Designing a nanobody against a Schistocephalus solidus DUF2087 protein

The target is a DUF2087 domain-containing protein from Schistocephalus solidus.

Target sequence: MPWVARAALKSRRQHAGKSVVDFQRHLRVLAWQAYPNESLTELEVRILEKFVDGISRPEIRRQFLRDFPSSRKVALDIARREEAIYTACPLVQVSFPSSFGCH

Starting nanobody, numbered sequentially along the chain: DVQLQASGGGSVQAGGSLRLSCVASQNIDDFEIMGWYRQVPGSQRERVALIHDGKANYAGSVEGRFTISRDNAKNSIYLQMNNLKPEDSAVYYCRAMDDSDYWGQGTQVTVSS

Predicted complex (target, then binder):
């Protein structure tokens, strides 16, 4: 039933330890199940909006809300880049430094 | 505690216009991002328009028809909605963000054909 998938999609957020790639992949599966009769273009918009809302790192989410990504793929590229920065600097937990000096 | 009061909703025929207002209980200079979302029953809440540092972004379905503005002197943001369509019918919520995330109670917009 698409209604079950719609409920799951509505509540879906990025869980701790899940990469942004895995999170967006899961959103794509849920979107296809929730809206089986929508066009690919409509689904791409839904996936993008839900990706922005559900991403776990608040600094990445705020970056998106300040300057909304033009596409799902652009959003993933930005999020992957930001995730790599935070993974490379595990001691920097609350702010994005103005330099990459933690390497 | 921050309160956001949204108003200006109502019923209008397709092609018509409405202006939504959202008044904050504290100085809106403190909020980095403010904006409007909308929700149709049974669907997820969707972004309509956000404003940050004088720059706006819009959902594609409303771009060119809706305009968000911010008036710090009146502690308010506005959504001017022109050329309204039946698919614009929803409850419209204002949102304000600093380190925390605040939502208004919403105002109903109904567009009849």
């Amino acid at each position: 039933m698409p209604w079950v998938a719609r409920a799951a999609l509505k509540s879906r957020r990025q869980h701790a330890g899940k990469s942004v790639v895995d999170f967006q992949r899961h959103l794509r599966v849920l979107a296809w199940q929730a809206y089986p009769n929508e066009s690919l273009t409509e689904l791409e918009v839904r996936i993008l909006e839900k990706f922005v809302d559900g991403i776990s790192r608040p600094e990445i989410r705020r970056q998106f809300l300040r300057d909304f990504p033009s596409s799902r793929k652009v959003a993933l590229d930005i999020a992957r880049r930001e995730e790599a920065i935070y993974t490379a600097c595990p001691l920097v937990q609350v702010s994005f430094p103005s330099s990459f000096g933690c390497h | 505690d921050v309160q956001l009061q949204a108003s200006g909703g109502g019923s209008v025929q397709a092609g018509g216009s409405l202006r939504l207002s959202c008044v904050a209980s504290q100085n809106i200079d403190d909020f980095e991002i403010m904006g409007w979302y909308r929700q149709v029953p049974g669907s997820q809440r969707e972004r309509v328009a956000l404003i940050h540092d004088g720059k706006a972004n819009y959902a594609g379905s409303v771009e060119g028809r809706f305009t968000i503005s911010r008036d710090n002197a009146k502690n308010s943001i506005y959504l001017q909605m022109n050329n309204l369509k039946p698919e614009d019918s929803a409850v419209y919520y204002c949102r304000a963000m600093d380190d925390s995330d605040y939502w208004g109670q919403g105002t109903q917009v109904t567009v009849s054909s």

Every structure and binding effect described here is predicted by computation, and none has been measured.

The first mutant, D99E in the nanobody's CDR3, is predicted to be neutral. Asp99 forms a salt bridge and a backbone hydrogen bond with the target's Arg62, whereas the longer glutamate only grazes that residue. Those bonds seem to be dispensable, and the starting design remains the running best.

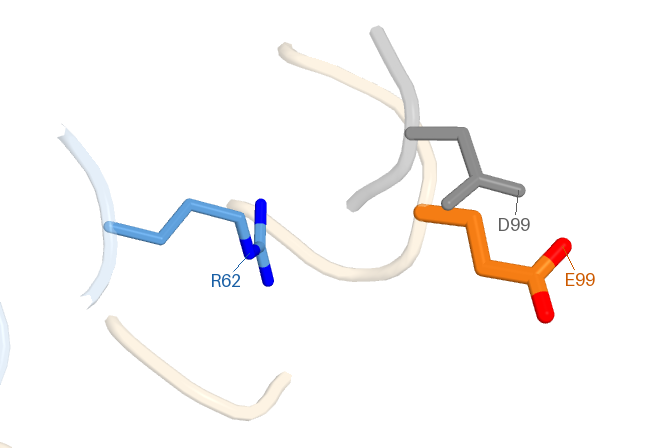
D99E beside the target's Arg62, with the old side chain in gray, the new one in orange and target residues in blue. The close-ups each come from a single predicted structure, whose polar contacts are dashed; the description keeps to bonds found in a majority of the models.

Combining I33Q in CDR1 with M97L in CDR3 makes predicted binding far weaker. The nanobody's Ile33 rests against the target's Leu65 and Arg66, and Met97 also meets Leu65. With both replaced, the model cannot place the nanobody reliably. A polar glutamine may suit this greasy spot poorly, but the pair does not separate the two edits.

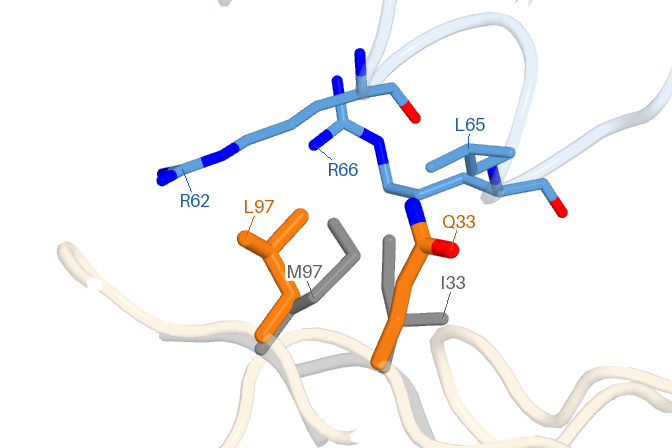
I33Q and M97L laid onto the earlier design's pose, near the target's Arg62, Leu65 and Arg66.

I33T alone is predicted to be strongly deleterious, again leaving no dependable binding mode. Threonine keeps isoleucine's branched shape but is smaller and carries a hydroxyl. Covering the target's Leu65 and the stem of Arg66 probably takes a larger nonpolar side chain, which would fit the glutamine result too.

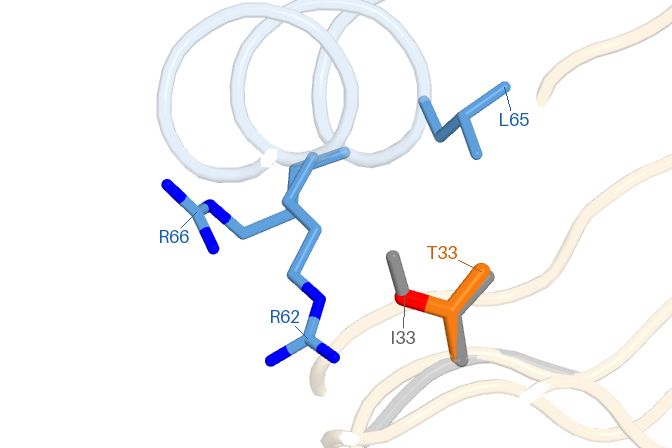
I33T laid onto the earlier design's pose, near the target's Arg62, Leu65 and Arg66.

With R95F and D98P, both in CDR3, predicted binding is stronger. Arg95 hardly reaches the target's Leu65, while Phe95 lies against it. Pro98 keeps the backbone hydrogen bond that Asp98 makes to the target's Arg62, and the nanobody's Asp101 gains a salt bridge to the target's Arg61. The ring may improve nonpolar contact and the proline may stiffen the loop, though neither can be credited alone. This mutant becomes the running best.

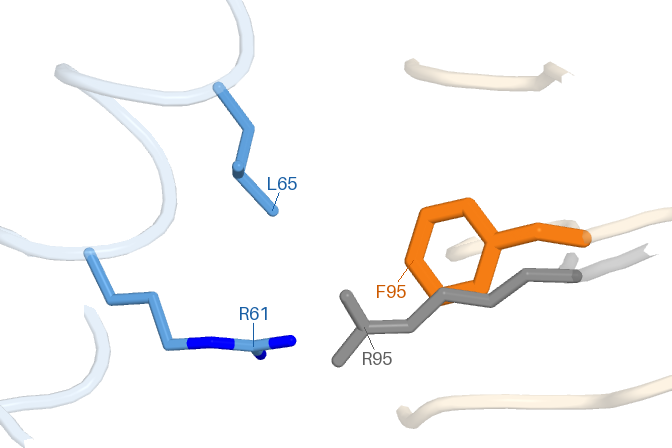
R95F with the target's Arg61 and Leu65.

E32W in CDR1 together with P98W leaves the nanobody much less likely to bind, by the model. In the running best, Glu32 lies along the target's Arg62 and Arg66 and forms salt bridges with both, while Pro98's backbone bonds to Arg62. The mutant has no trustworthy placement, perhaps because of the lost charge, the bulk of the tryptophans, or both.

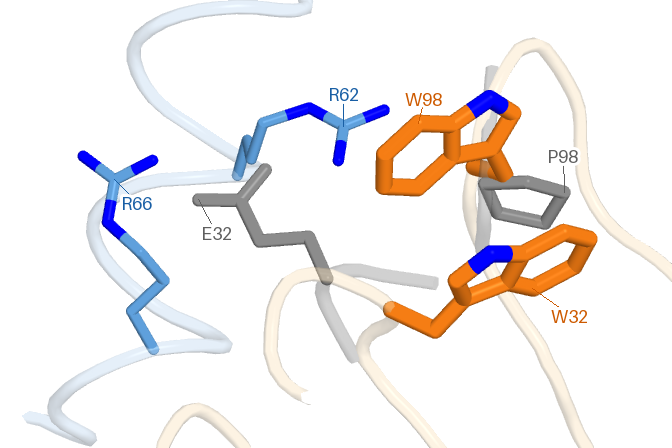
P98W and E32W laid onto the earlier design's pose, near the target's Arg62 and Arg66.

Pairing L50M in CDR2 with D99V is also predicted to be strongly deleterious. The nanobody's Leu50 sits against the target's Leu65, and Asp99 by now only brushes Arg62. The model settles on no convincing complex. Methionine may fit Leu65 less neatly, or valine may disturb the loop and remove a useful charge near the arginine.

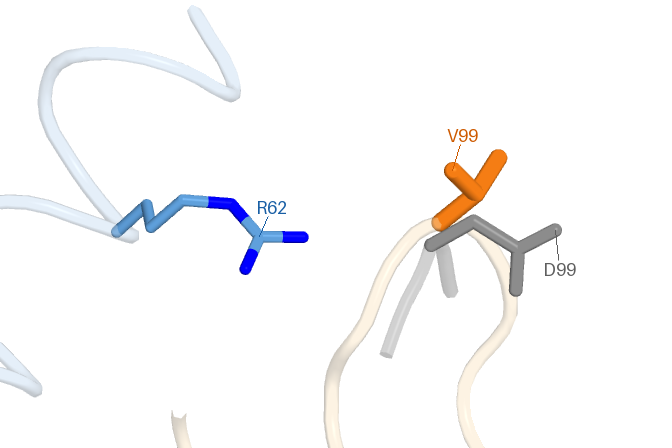
D99V laid onto the earlier design's pose, near the target's Arg62.

The single edit E32I gives far weaker predicted binding. Isoleucine still touches the target's Arg66, but it cannot replace the salt bridges to Arg62 and Arg66, and the hydrogen bond from the nanobody's Pro98 to Arg62 disappears too. Nonpolar contact is apparently a poor substitute for a negative charge between these arginines.

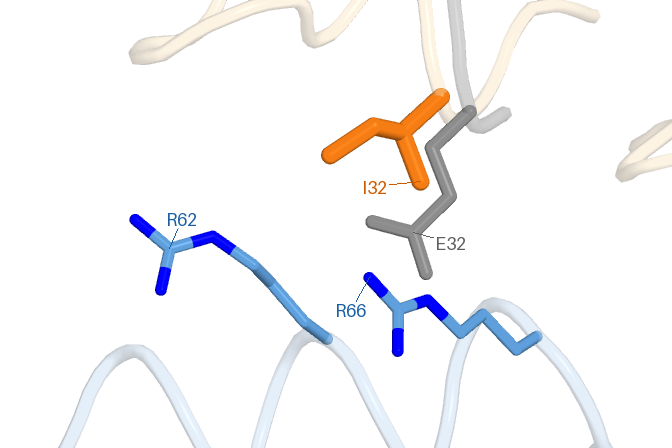
E32I with the target's Arg62 and Arg66.

L50V with F95M makes the nanobody much less likely to bind, by the model. Val50 still meets the target's Leu65, but Met95 scarcely does, and Met97 loses its hold there. The target's Arg62 loses its salt bridge with Glu32 and its hydrogen bond with Pro98. The nanobody's framework residue Gln44 gains hydrogen bonds to the target's Arg13 and the backbone of Arg12, which seem not to compensate for the looser center.

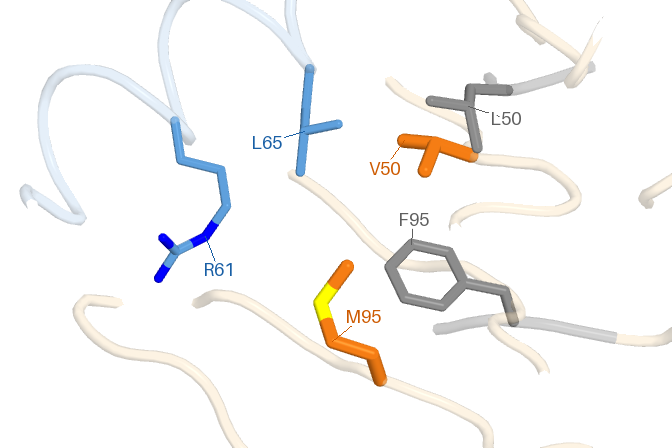
L50V and F95M with the target's Arg61 and Leu65.

Two CDR2 edits, H52Q and N57Y, are together predicted to be strongly deleterious. His52 leans on the target's Arg66, while Asn57 hydrogen bonds to the backbone of the target's Leu65 and touches Phe68. The mutant's position on the target is unresolved. Glutamine lacks histidine's ring and tyrosine may be too long for asparagine's bond, so either could be responsible.

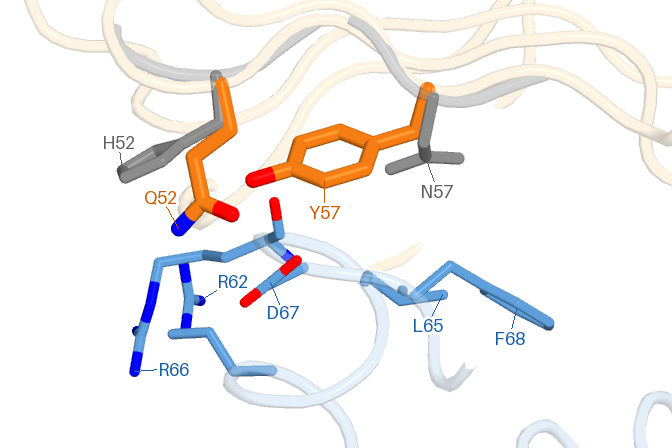
N57Y and H52Q laid onto the earlier design's pose, near the target's Arg62, Leu65, Arg66, Asp67 and Phe68.

Predicted binding is far weaker with F95K and P98S. Lys95 finds no lasting partner where phenylalanine meets the target's Leu65. Ser98 preserves the backbone bond to the target's Arg62, but the nanobody's Met97 loses contact with that arginine. A positive charge near Leu65 and Arg61 is a plausible liability, although a more flexible loop could also contribute.

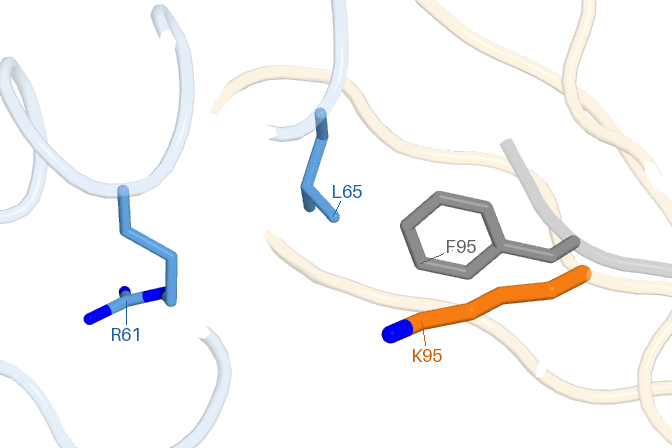
F95K with the target's Arg61 and Leu65.

E32W, this time with N57S, is predicted to be strongly deleterious, and the model gives no credible arrangement. The edits remove the acid that pairs with the target's Arg62 and Arg66 and shorten the side chain that reaches Leu65's backbone and Phe68. Given E32I, the missing charge could be explanation enough.

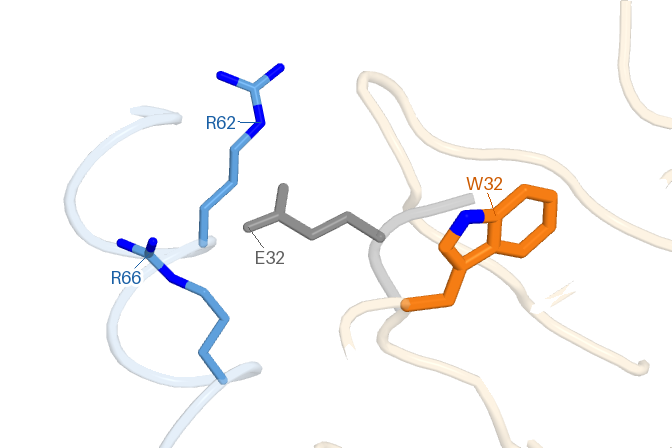
E32W with the target's Arg62 and Arg66.

On its own, D101I in CDR3 makes the nanobody far less likely to bind, by the model. Asp101 forms a salt bridge with the target's Arg61, which isoleucine cannot do, and the mutant has no reliable docking position. This suggests that Arg61 also needs an acidic partner, though aspartate may help shape the loop as well.

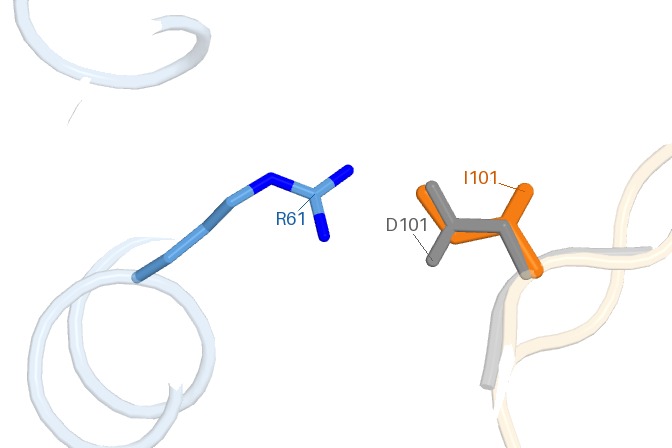
D101I laid onto the earlier design's pose, near the target's Arg61.

F95Y is predicted to be deleterious, though less severely. Tyrosine keeps the ring against the target's Leu65 and adds a hydrogen bond to Arg61, but the nanobody's Pro98 loses its backbone bond to Arg62. Accommodating the hydroxyl may nudge CDR3 out of place, so a new hydrogen bond need not be a net gain.

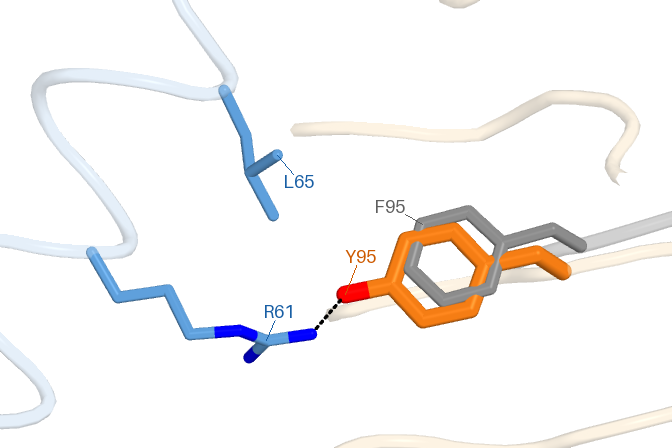
F95Y with the target's Arg61 and Leu65.

Shortening the CDR1 acid with E32D is predicted to be beneficial. Aspartate keeps the salt bridges to the target's Arg62 and Arg66 and still lies against Arg62. It gives up close packing with Arg66, and the nanobody's Met97 leaves Leu65. The contacts do not explain the gain, although a shorter side chain has less freedom to lose on binding. E32D joins R95F and D98P in the running best.

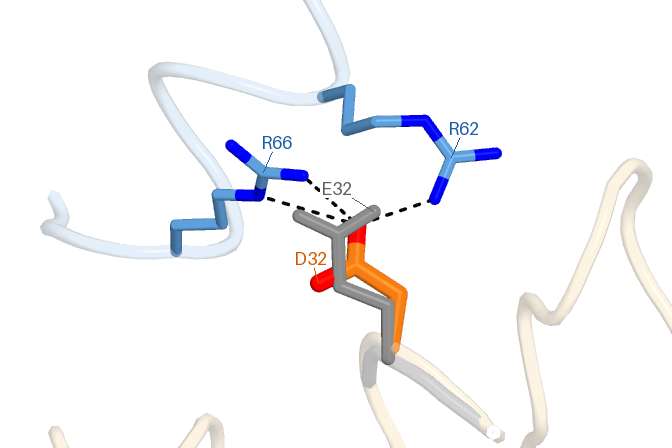
E32D with the target's Arg62 and Arg66.

In this new background, D99E is once more predicted to be neutral. Asp99 here has a backbone hydrogen bond to the target's Arg62, which Glu99 only skims. The nanobody's Gln44 picks up contact with the target's Lys10, while its Lys55 loses a salt bridge to the target's Asp67. Either acid seems acceptable, and the running best keeps Asp99.

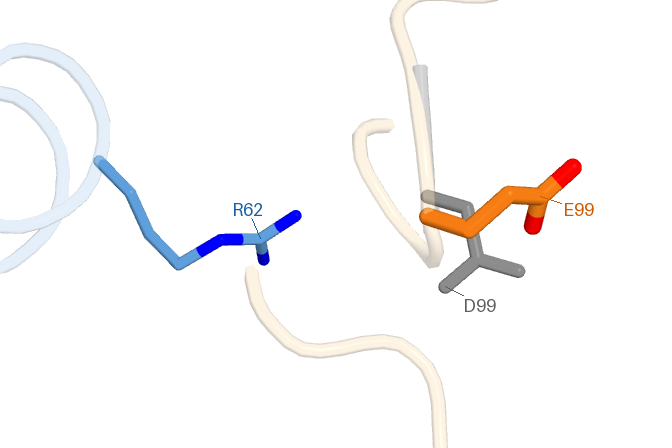
D99E with the target's Arg62.

H52L gives much weaker predicted binding. The nanobody's His52 lies against the target's Arg66, and with leucine there the model cannot find a convincing fit. A flat, polar ring may suit the arginine in a way that a branched hydrocarbon does not, which would also be consistent with the mutant containing H52Q.

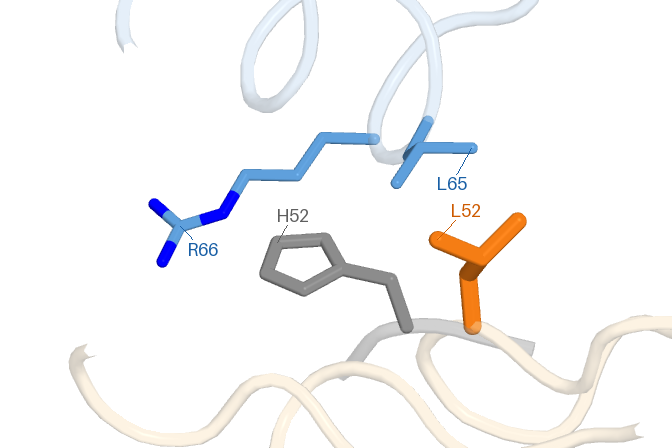
H52L with the target's Leu65 and Arg66.

Tried alone, M97L leaves predicted binding about the same. Leucine reproduces methionine's packing and backbone hydrogen bond with the target's Arg62, although the nanobody's Asp99 loses its own bond there. The edit is not kept. Its mildness points toward I33Q as the problem in the earlier pair, with the caveat that the background has since changed.

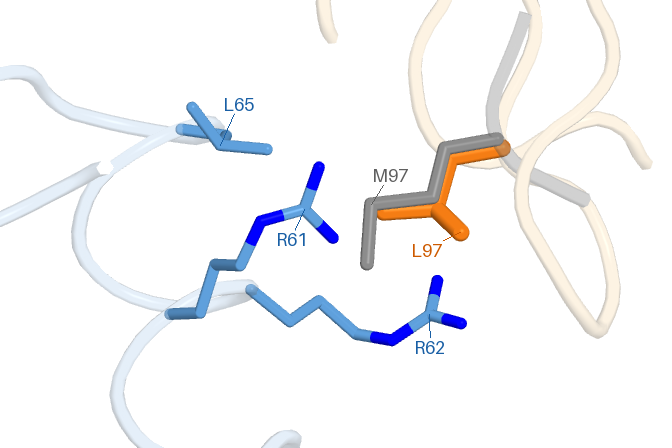
M97L with the target's Arg61, Arg62 and Leu65.

L50H with N57S is predicted to be strongly deleterious. His50 touches the target's Leu65 and takes over the hydrogen bond to its backbone, while Ser57 makes only faint contact with Phe68. The nanobody shifts, bringing its Ser43 and Gln44 against the target's Lys10, and Gln44 against Arg13. Meanwhile its Asp32 parts from the target's Arg62, and its Lys55 from Asp67. New framework contacts again appear to be a poor trade for the lost interactions.

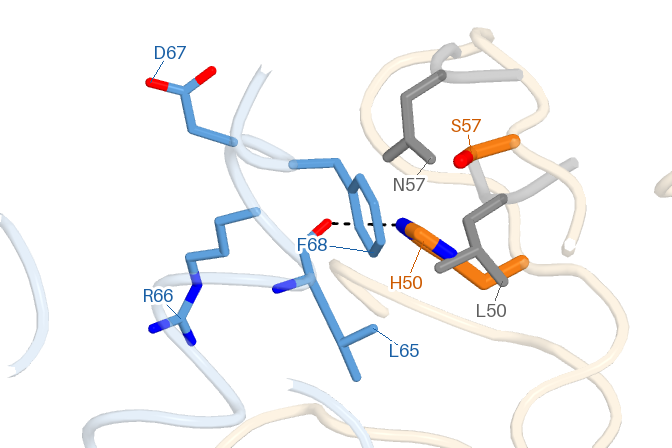
N57S and L50H with the target's Leu65, Arg66, Asp67 and Phe68.

With L50P and N57H, the nanobody is much less likely to bind, by the model, and has no well-defined position. Both the leucine against the target's Leu65 and the asparagine bonded to its backbone are gone. Proline may also distort the strand leading into CDR2, but the two effects cannot be told apart.

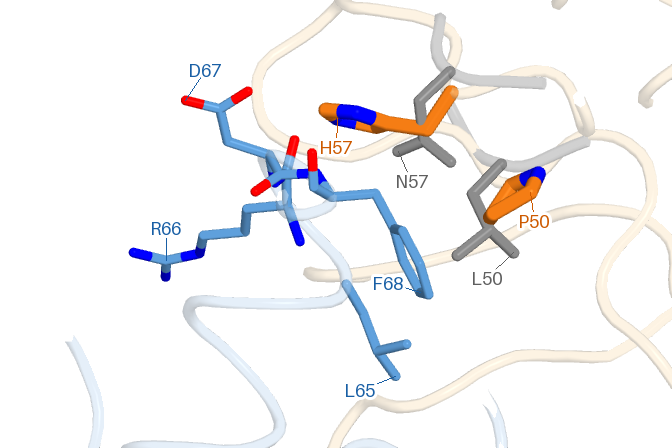
N57H and L50P laid onto the earlier design's pose, near the target's Leu65, Arg66, Asp67 and Phe68.

The best design overall carries E32D, R95F and D98P. Its predicted binding is far stronger than the starting nanobody's, and the model is confident about its interface.

Final sequence: DVQLQASGGGSVQAGGSLRLSCVASQNIDDFDIMGWYRQVPGSQRERVALIHDGKANYAGSVEGRFTISRDNAKNSIYLQMNNLKPEDSAVYYCFAMPDSDYWGQGTQVTVSS

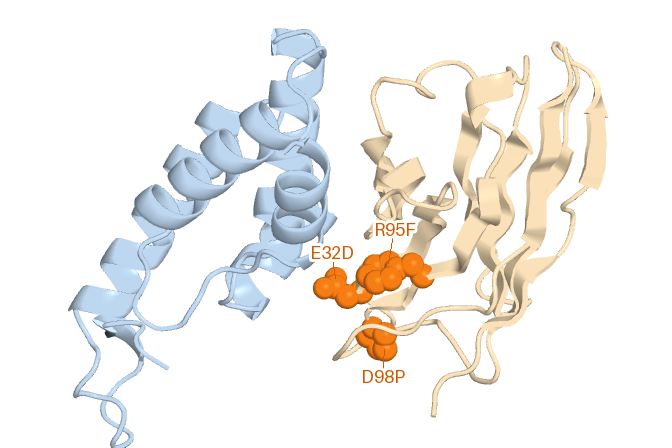
The whole final complex, with the target in pale blue, the nanobody in pale orange and the side chains that differ from the start as orange spheres.

On this target, the predictions favor a binder that covers the helical residue Leu65 with nonpolar side chains and meets the neighboring arginines with acids. The nanobody's Ile33, Leu50 and Phe95 supply the cover, with isoleucine preferred to threonine at 33 and phenylalanine to tyrosine at 95. Asp32 pairs with the target's Arg62 and Arg66 and is favored over glutamate, while Asp101 pairs with Arg61 and His52 lies against Arg66. The CDR3 backbone from 97 to 99 hydrogen bonds to Arg62, tolerating leucine at 97 and glutamate at 99.

Around that center, the nanobody's Asn57 reaches the target's Leu65 backbone and Phe68, Arg47 pairs with Glu49 and touches Phe68, Lys55 pairs with Asp67, and Gln44 meets Lys50. The predictions support keeping Leu50, Asn57 and Pro98, though these change only in paired edits. They argue against nonpolar replacements at 32, 52 or 101, against smaller or more polar side chains around the target's Leu65, and against new contacts that come at the expense of those with Arg62.